Shaping a nanobody against a DUF5615 protein from Thermus

A tryptophan on a helix of the target, with a proline just before it and two alanines a turn further on, marks the site considered here. The target is a DUF5615 domain-containing protein from Thermus, and the binder is a nanobody of 121 residues. All the structures and binding effects that follow are computed, and none is measured.

Target sequence: MKILVDMNLSPRWPKVLREAGHEAIWWKEVGAINAPDQALFAWAKEHGYIVLTADLDFPHLLALTGENGPSVLLLRLAYPEPPEATPWVLAALTTHKETLEKGAIAVIGPEKTRLRLLPLR

Starting nanobody: QVQLVESGGALVQPGGSLRLSCAASGFVSGIMFVRWYRQAPGKEREWVAGIEISTSSTSYEDSVEGRFTISRDDARNTVYLQMNSLKPEDTAVYYCAALALDEDGDILQYWGQGTQVTVSS

Predicted structure:
């Protein structure tokens, strides 16, 4: 799957995801480090990327705009870093591949992963 | 549902070895990852090691890498943590956790009850 990693997460995420067979990129590789969340979001939608983040601003943008993408993996874990968090992200990508390709928010942790289909409205 | 039972915790001398067991029962076919955590008195629970069931790929926290090894017994639905070169700072309650699909296809984390490991001179 194609994963765009938010700069607020560990820089280890792109490597870990690539080792698992995904096309993962770090936002710094394609855009300005200080770009607003809307710019990251629009880029991800245009290029068919899933956004990996812990930032509630991305679910809020989807709710406000009523967009059907990009899909979001939202980490709600006490320690949202590899290797502890890695199983959660890999499990979601494997289990919910089709739904994430169509448009969804996967809220990951602390006890389960929950899906919400896009658009939210 | 998945039930996890840890066993094998004991009092050992520094430099000693111990093998913990995590026996799984219930809906074991949904288990995707098995992980070990530990919690020392007055500290937060911390991740120790993990194994991905489908690949047998393992990962370890830096302070235990080279000393601890995860293995599995497919016939018994059991994962082991072999702990060698034990140090006083390894003293903790050790917990097994599983990241698994339940029967409804949701991704959840299940916990065992814990087993006490004490390393003392």
């Amino acid at each position: 799957m194609k994963i765009l990693v938010d700069m607020n997460l560990s820089p280890r995420w792109p490597k870990v995801l690539r080792e698992a067979g995904h096309e993962a990129i770090w936002w710094k590789e394609v855009g300005a480090i200080n770009a607003p969340d809307q710019a990251l979001f629009a880029w991800a939608k245009e290029h068919g990327y899933i956004v990996l983040t812990a930032d509630l601003d991305f679910p809020h943008l989807l709710a406000l705009t009523g967009e059907n993408g990009p899909s979001v993996l939202l980490l709600r874990l006490a320690y949202p870093e590899p290797p502890e968090a890695t199983p959660w992200v890999l499990a979601a990508l494997t289990t919910h591949k089709e739904t994430l390709e169509k448009g969804a928010i996967a809220v990951i942790g602390p006890e389960k992963t929950r899906l919400r289909l896009l658009p939210l409205r | 549902q998945v039930q996890l039972v840890e066993s094998g915790g004991a009092l050992v001398q520094p430099g000693g070895s111990l093998r913990l067991s995590c026996a799984a029962s219930g809906f074991v076919s949904g288990i995707m990852f098995v992980r070990w955590y530990r919690q020392a008195p007055g500290k937060e629970r911390e991740w120790v090691a993990g194994i991905e069931i489908s690949t047998s790929s393992t990962s370890y926290e830096d302070s235990v890498e080279g000393r601890f090894t995860i293995s599995r017994d497919d016939a018994r639905n059991t994962v082991y943590l072999q702990m060698n070169s034990l140090k006083p700072e390894d003293t903790a309650v050790y917990y097994c956790a599983a990241l698994a699909l339940d029967e409804d296809g949701d991704i959840l984390q299940y916990w065992g009850q814990g087993t006490q490991v004490t390393v003392s001179s």

Numbering runs sequentially along each chain and follows no antibody scheme. In the starting model, the nanobody's CDR1 and CDR3 loops cover the target's helical surface around P87, W88 and A91. CDR3 also runs alongside target E111 to T113, while framework residues E44 and W47 meet the target loop bearing Y79, P83 and E84. Each variant is built on the working design, meaning the best one so far, and compared with it.

We begin with D to E at position 106 in CDR3, where the aspartate lies against target K112 and forms a salt bridge with it. Against the starting design, this change likely wins on binding. The glutamate keeps the salt bridge without the close packing, so its extra methylene may let the charges pair more comfortably. E106 enters the working design.

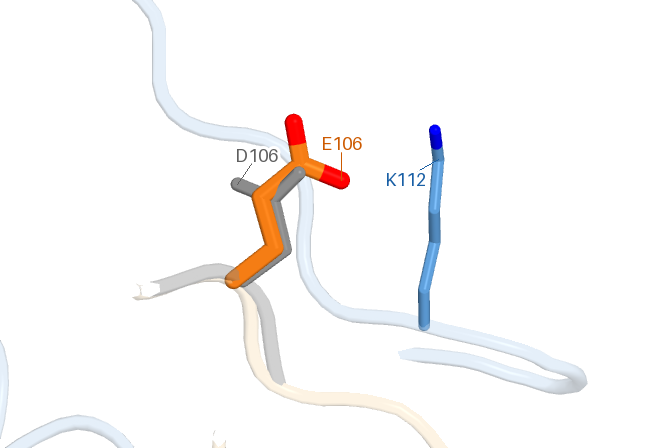
D to E at position 106, with the old side chain in gray, the new one in orange and target K112 in blue. The close-ups each come from a single predicted structure, whose polar contacts are dashed; the description keeps to bonds found in a majority of the models.

Next comes I to V at position 107 in CDR3. The isoleucine touches target W88, A91, A92, T95 and T113, and its backbone hydrogen-bonds to that of T113. If this change is made, the nanobody is predicted to bind about equally well. Valine keeps only the T95 contact and the backbone bond, so the contacts alone do not explain the tie. I107 stays.

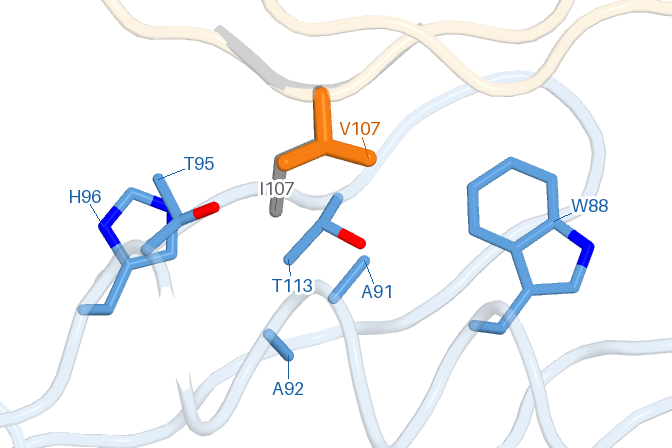
I to V at position 107, among target W88, A91, A92, T95, H96 and T113.

In CDR1, M to W at position 32 replaces a methionine that rests on target A91. Under this variant, interaction with the target is expected to be strongly disfavoured. The model finds no reliable placement for the nanobody. A rigid indole may be too bulky where a flexible chain meets the helix, and M32 is kept.

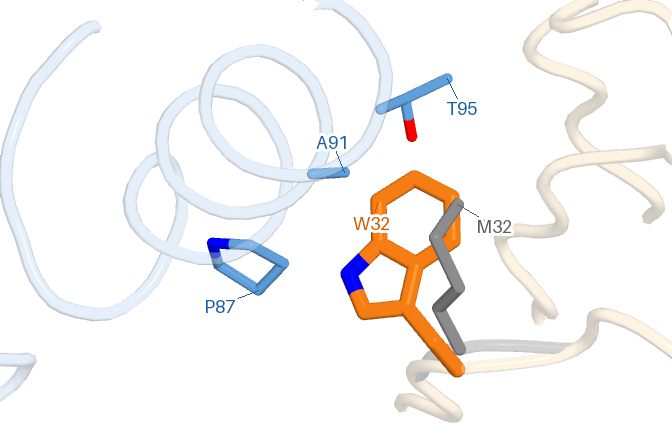
M to W at position 32, laid onto the working design's pose near target P87, A91 and T95.

Now take I to Y at position 107, where the isoleucine sits between the target's W88 helix and strand residue T113. Judged against the working design, this change confers greatly diminished predicted binding. No dependable complex emerges. Since the smaller valine is tolerated, the likely trouble is that the space cannot hold a long aromatic side chain. I107 remains.

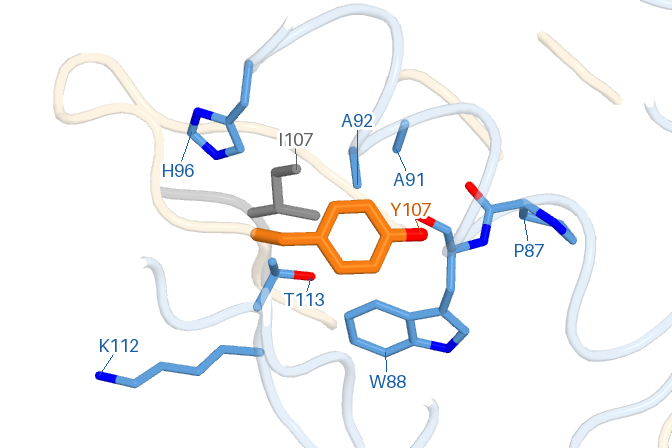
I to Y at position 107, overlaid on the earlier pose with target W88, A91, A92, H96 and T113.

The change F to M at position 33 in CDR1 removes a ring that lies against target P87 and L90. Against the working design, it likely loses heavily on binding. The variant's position on the target is uncertain. Aromatic faces pair well with proline rings, and methionine, though hydrophobic, probably cannot supply that flat surface. F33 is retained.

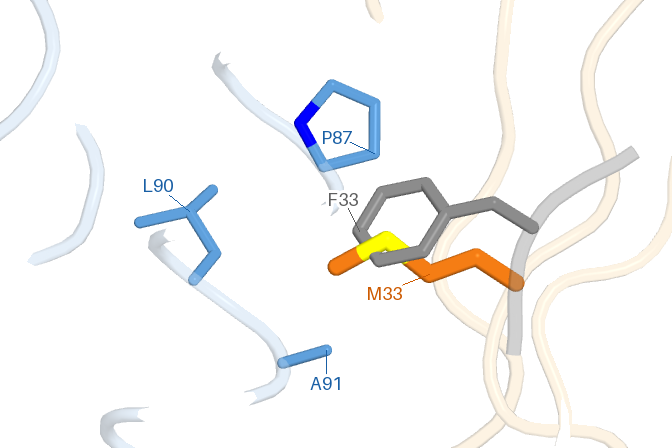
F to M at position 33, beside target P87, L90 and A91.

Back in CDR3, L to R at position 99 replaces a leucine in contact with target P87 and W88. With this change, the nanobody is predicted to bind far worse, and no trustworthy bound arrangement is found. Arginine would put a long, charged side chain against nonpolar rings, plausibly at a cost in both crowding and lost hydration. L99 stays.

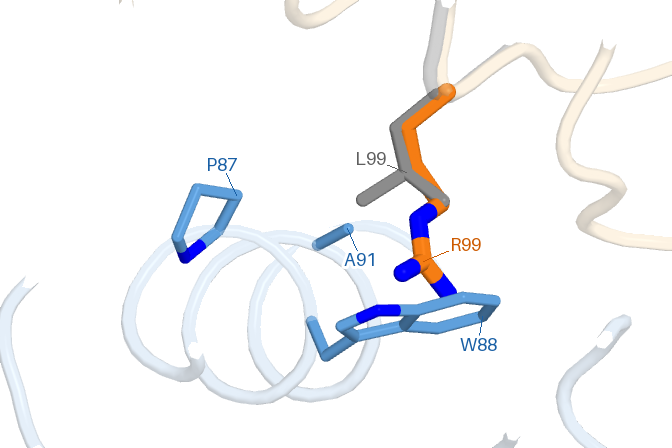
L to R at position 99, placed on the earlier pose by target P87, W88 and A91.

Consider G to S at position 30, a CDR1 glycine with no lasting contact with the target. Under this variant, the modelled interaction is favoured. Serine makes no steady contact either, but framework W111 of the nanobody gains a hydrogen bond to target E111, while the nanobody's L101 leaves target T95. Serine restricts a backbone more than glycine does, so the benefit may come indirectly, through loop shape. S30 joins E106 in the working design.

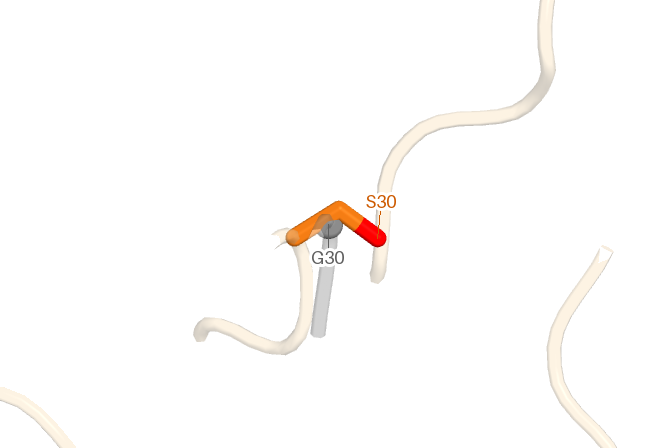
G to S at position 30, with no target residue near enough to be drawn.

On this background, F to I at position 33 exchanges the ring touching target P87 and L90 for a branched aliphatic group. Relative to the working design, it confers much weaker computed binding. The model cannot settle on a bound geometry. As with methionine, hydrophobicity alone seems unable to replace the ring's breadth, and F33 stays.

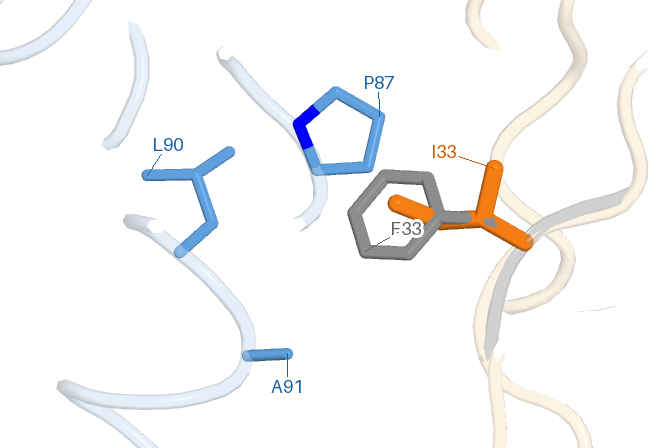
F to I at position 33, superimposed on the earlier pose with target P87, L90 and A91.

The variant L to V at position 108 shortens a CDR3 side chain that leans on target K112. Against the working design, it likely wins on binding. Valine still touches K112, so the contacts offer no explanation. One possibility is that a beta-branched residue steadies the extended backbone through which its neighbours, I107 and Q109, hydrogen-bond to the target. V108 is carried forward with S30 and E106.

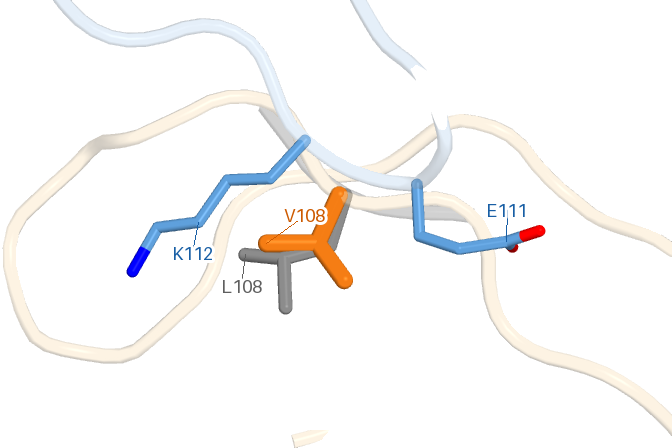
L to V at position 108, next to target E111 and K112.

With L to A at position 99, the side chain that meets target P87 and W88 is cut to a methyl group. If this change is made, the nanobody is expected to bind far worse. Alanine only grazes W88, and the interface shifts. Nanobody F33 trades target L90 for W88, and nanobody E52 and S59 reach target P87 and P83 respectively. Meanwhile M32 loses target A91, and framework Y37 loses a hydrogen bond it has been making to target E84. The rearrangement apparently cannot make up for the gap, so L99 is kept.

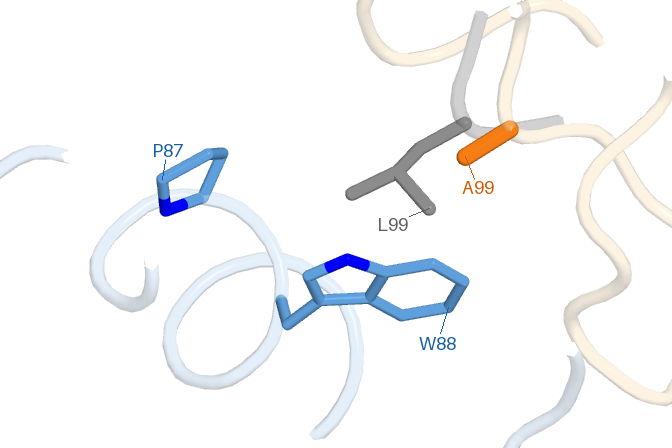
L to A at position 99, facing target P87 and W88.

The change L to V at position 99 keeps a branched hydrocarbon where leucine touches target P87 and W88. Under this variant, the predicted interaction is strongly disfavoured. Valine holds on to W88 but no longer reaches P87, which suggests that it is too short to span the pair. Leucine remains.

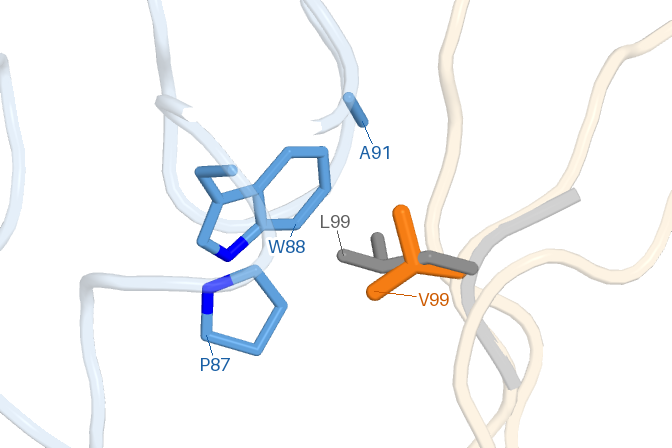
L to V at position 99, with target P87, W88 and A91.

F to M at position 33 now returns with S30 and V108 in place, again replacing the ring against target P87 and L90. Judged against the working design, it confers sharply reduced predicted binding. Once more there is no credible placement. The intervening changes do not appear to ease the need for the ring, and F33 is retained.

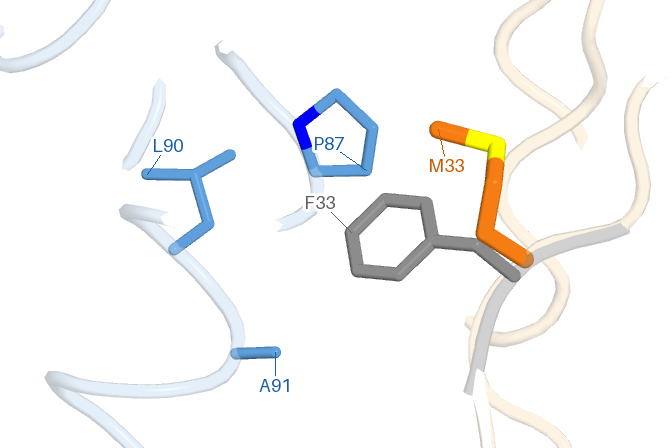
F to M at position 33, shown near target P87, L90 and A91.

In L to M at position 99, an unbranched chain of similar volume takes leucine's place on target P87 and W88. Against the working design, it likely loses on binding, though by less than the earlier changes here. Methionine touches both residues, but the bond from nanobody Y37 to target E84 disappears. Its greater flexibility and different shape may make for a poorer fit. L99 stays.

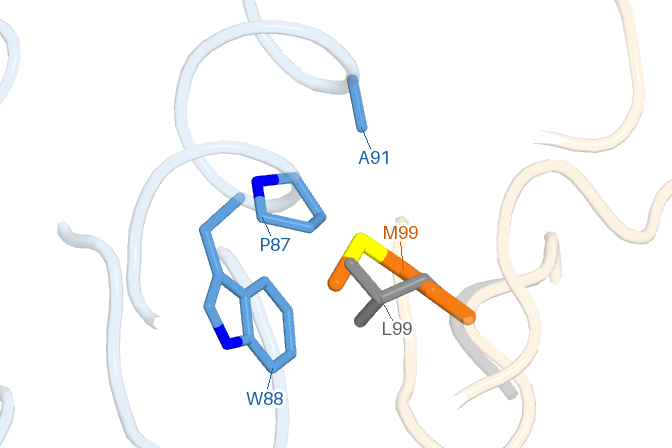
L to M at position 99, alongside target P87, W88 and A91.

F to I at position 33 is also repeated, this time with V108 present, at the contact with target P87 and L90. With this change, the nanobody is predicted to bind much worse. Its bound position is again unresolved, consistent with a need for a flat aromatic surface here. The working design keeps F33.

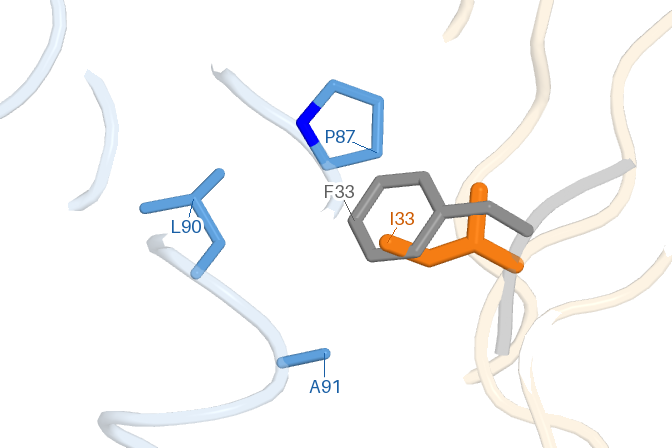
F to I at position 33, by target P87, L90 and A91.

Next, L to Y at position 99 puts a phenol ring where leucine meets target P87 and W88. Under this variant, the computed interaction is heavily disfavoured, and the model yields no convincing complex. Although a ring suits position 33 beside the same proline, the space here probably cannot take tyrosine's length and rigidity. L99 is kept.

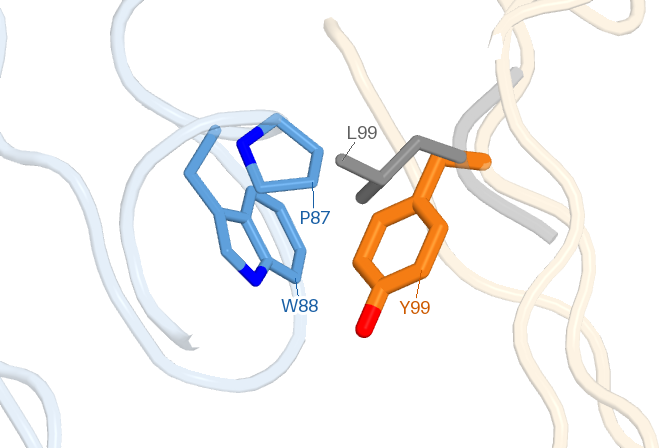
L to Y at position 99, opposite target P87 and W88.

We revisit I to V at position 107, now with S30 and V108, trimming the side chain that touches target W88, A91, A92, T95 and T113. Compared with the working design, it confers essentially no change in predicted binding. This time valine reaches W88, A91 and T95 and keeps the backbone bond to T113. A compact branched residue that preserves this pairing seems sufficient. I107 stays in place.

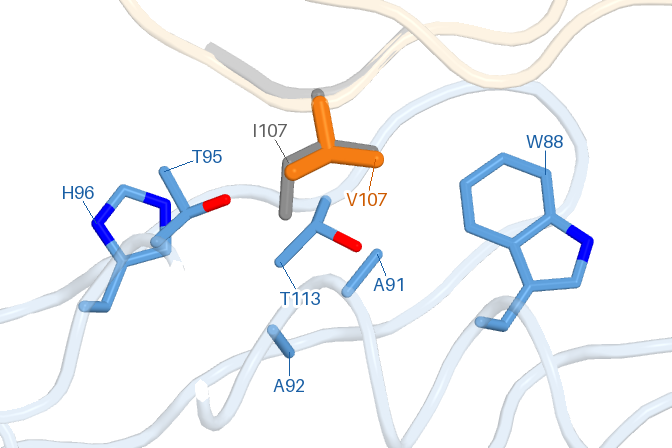
I to V at position 107, surrounded by target W88, A91, A92, T95, H96 and T113.

The change R to T at position 35 in CDR1 removes an arginine that hydrogen-bonds to the backbone of target E84 and touches P87. Against the working design, it likely ties on binding. Threonine makes no persistent contact, and nanobody Y37 also loses its bond to E84. These polar contacts may earn little more than the cost of displacing water from them. R35 is retained.

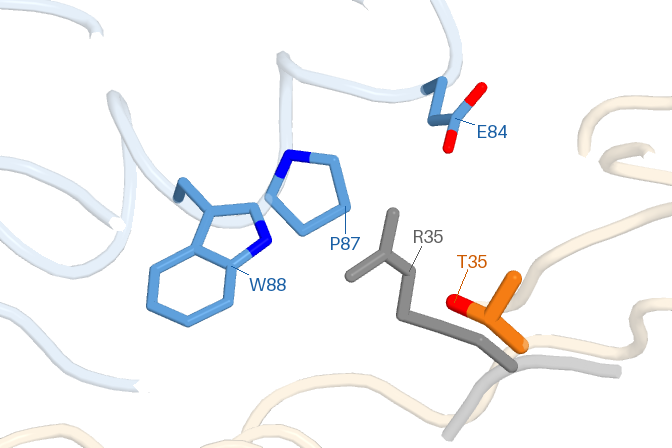
R to T at position 35, near target E84, P87 and W88.

With L to W at position 99, an indole replaces the leucine lying on target P87 and W88. If this change is made, the nanobody is expected to bind far worse. Tryptophan touches both residues, nanobody F33 gains target A91, and R35 bonds to the backbone of target P83. However, nanobody Y37 and W47 lose their contacts with target E84, and Q109 loses its backbone bond to target E111. The bulky ring probably pries the interface out of register, and L99 remains.

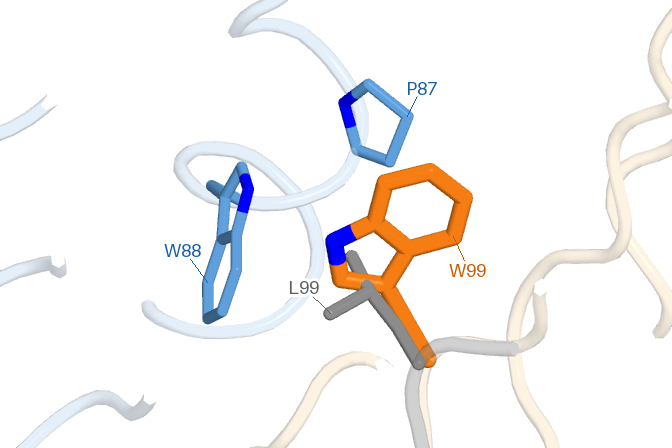
L to W at position 99, against target P87 and W88.

The best design overall carries G to S at position 30, D to E at position 106 and L to V at position 108. It is predicted to bind far better than the start, and its interface is modelled with confidence.

Final nanobody: QVQLVESGGALVQPGGSLRLSCAASGFVSSIMFVRWYRQAPGKEREWVAGIEISTSSTSYEDSVEGRFTISRDDARNTVYLQMNSLKPEDTAVYYCAALALDEDGEIVQYWGQGTQVTVSS

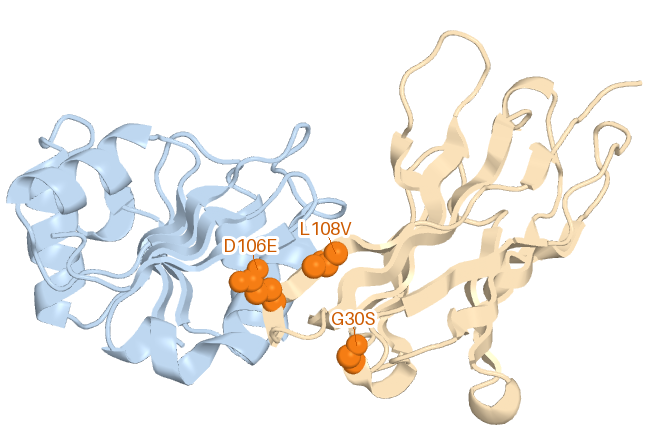
The whole final complex, with the target in pale blue, the nanobody in pale orange and the side chains that differ from the start as orange spheres.

The predictions favour, above all, a closely fitted hydrophobic cover for the target's P87, W88 and A91. Nanobody position 99 wants leucine: methionine is worse, and shorter, aromatic or charged replacements are far worse. Position 33 wants the phenylalanine ring over methionine or isoleucine, and position 32 prefers methionine to tryptophan. Position 107 accepts isoleucine or valine, while tyrosine is best avoided.

Along the target's E111 to T113, the favoured design pairs backbone with backbone through nanobody I107 and Q109, with valine between them, and offers target K112 salt bridges from D102 and E106. Serine is preferred to glycine at position 30 despite making no steady contact. The framework adds contacts through Y37, E44, W47 and W111, although the bonds from Y37 and R35 to target E84 appear dispensable. The main thing to avoid is treating hydrophobic residues as interchangeable, because a side chain can touch the same target residues and still fit worse in the predictions.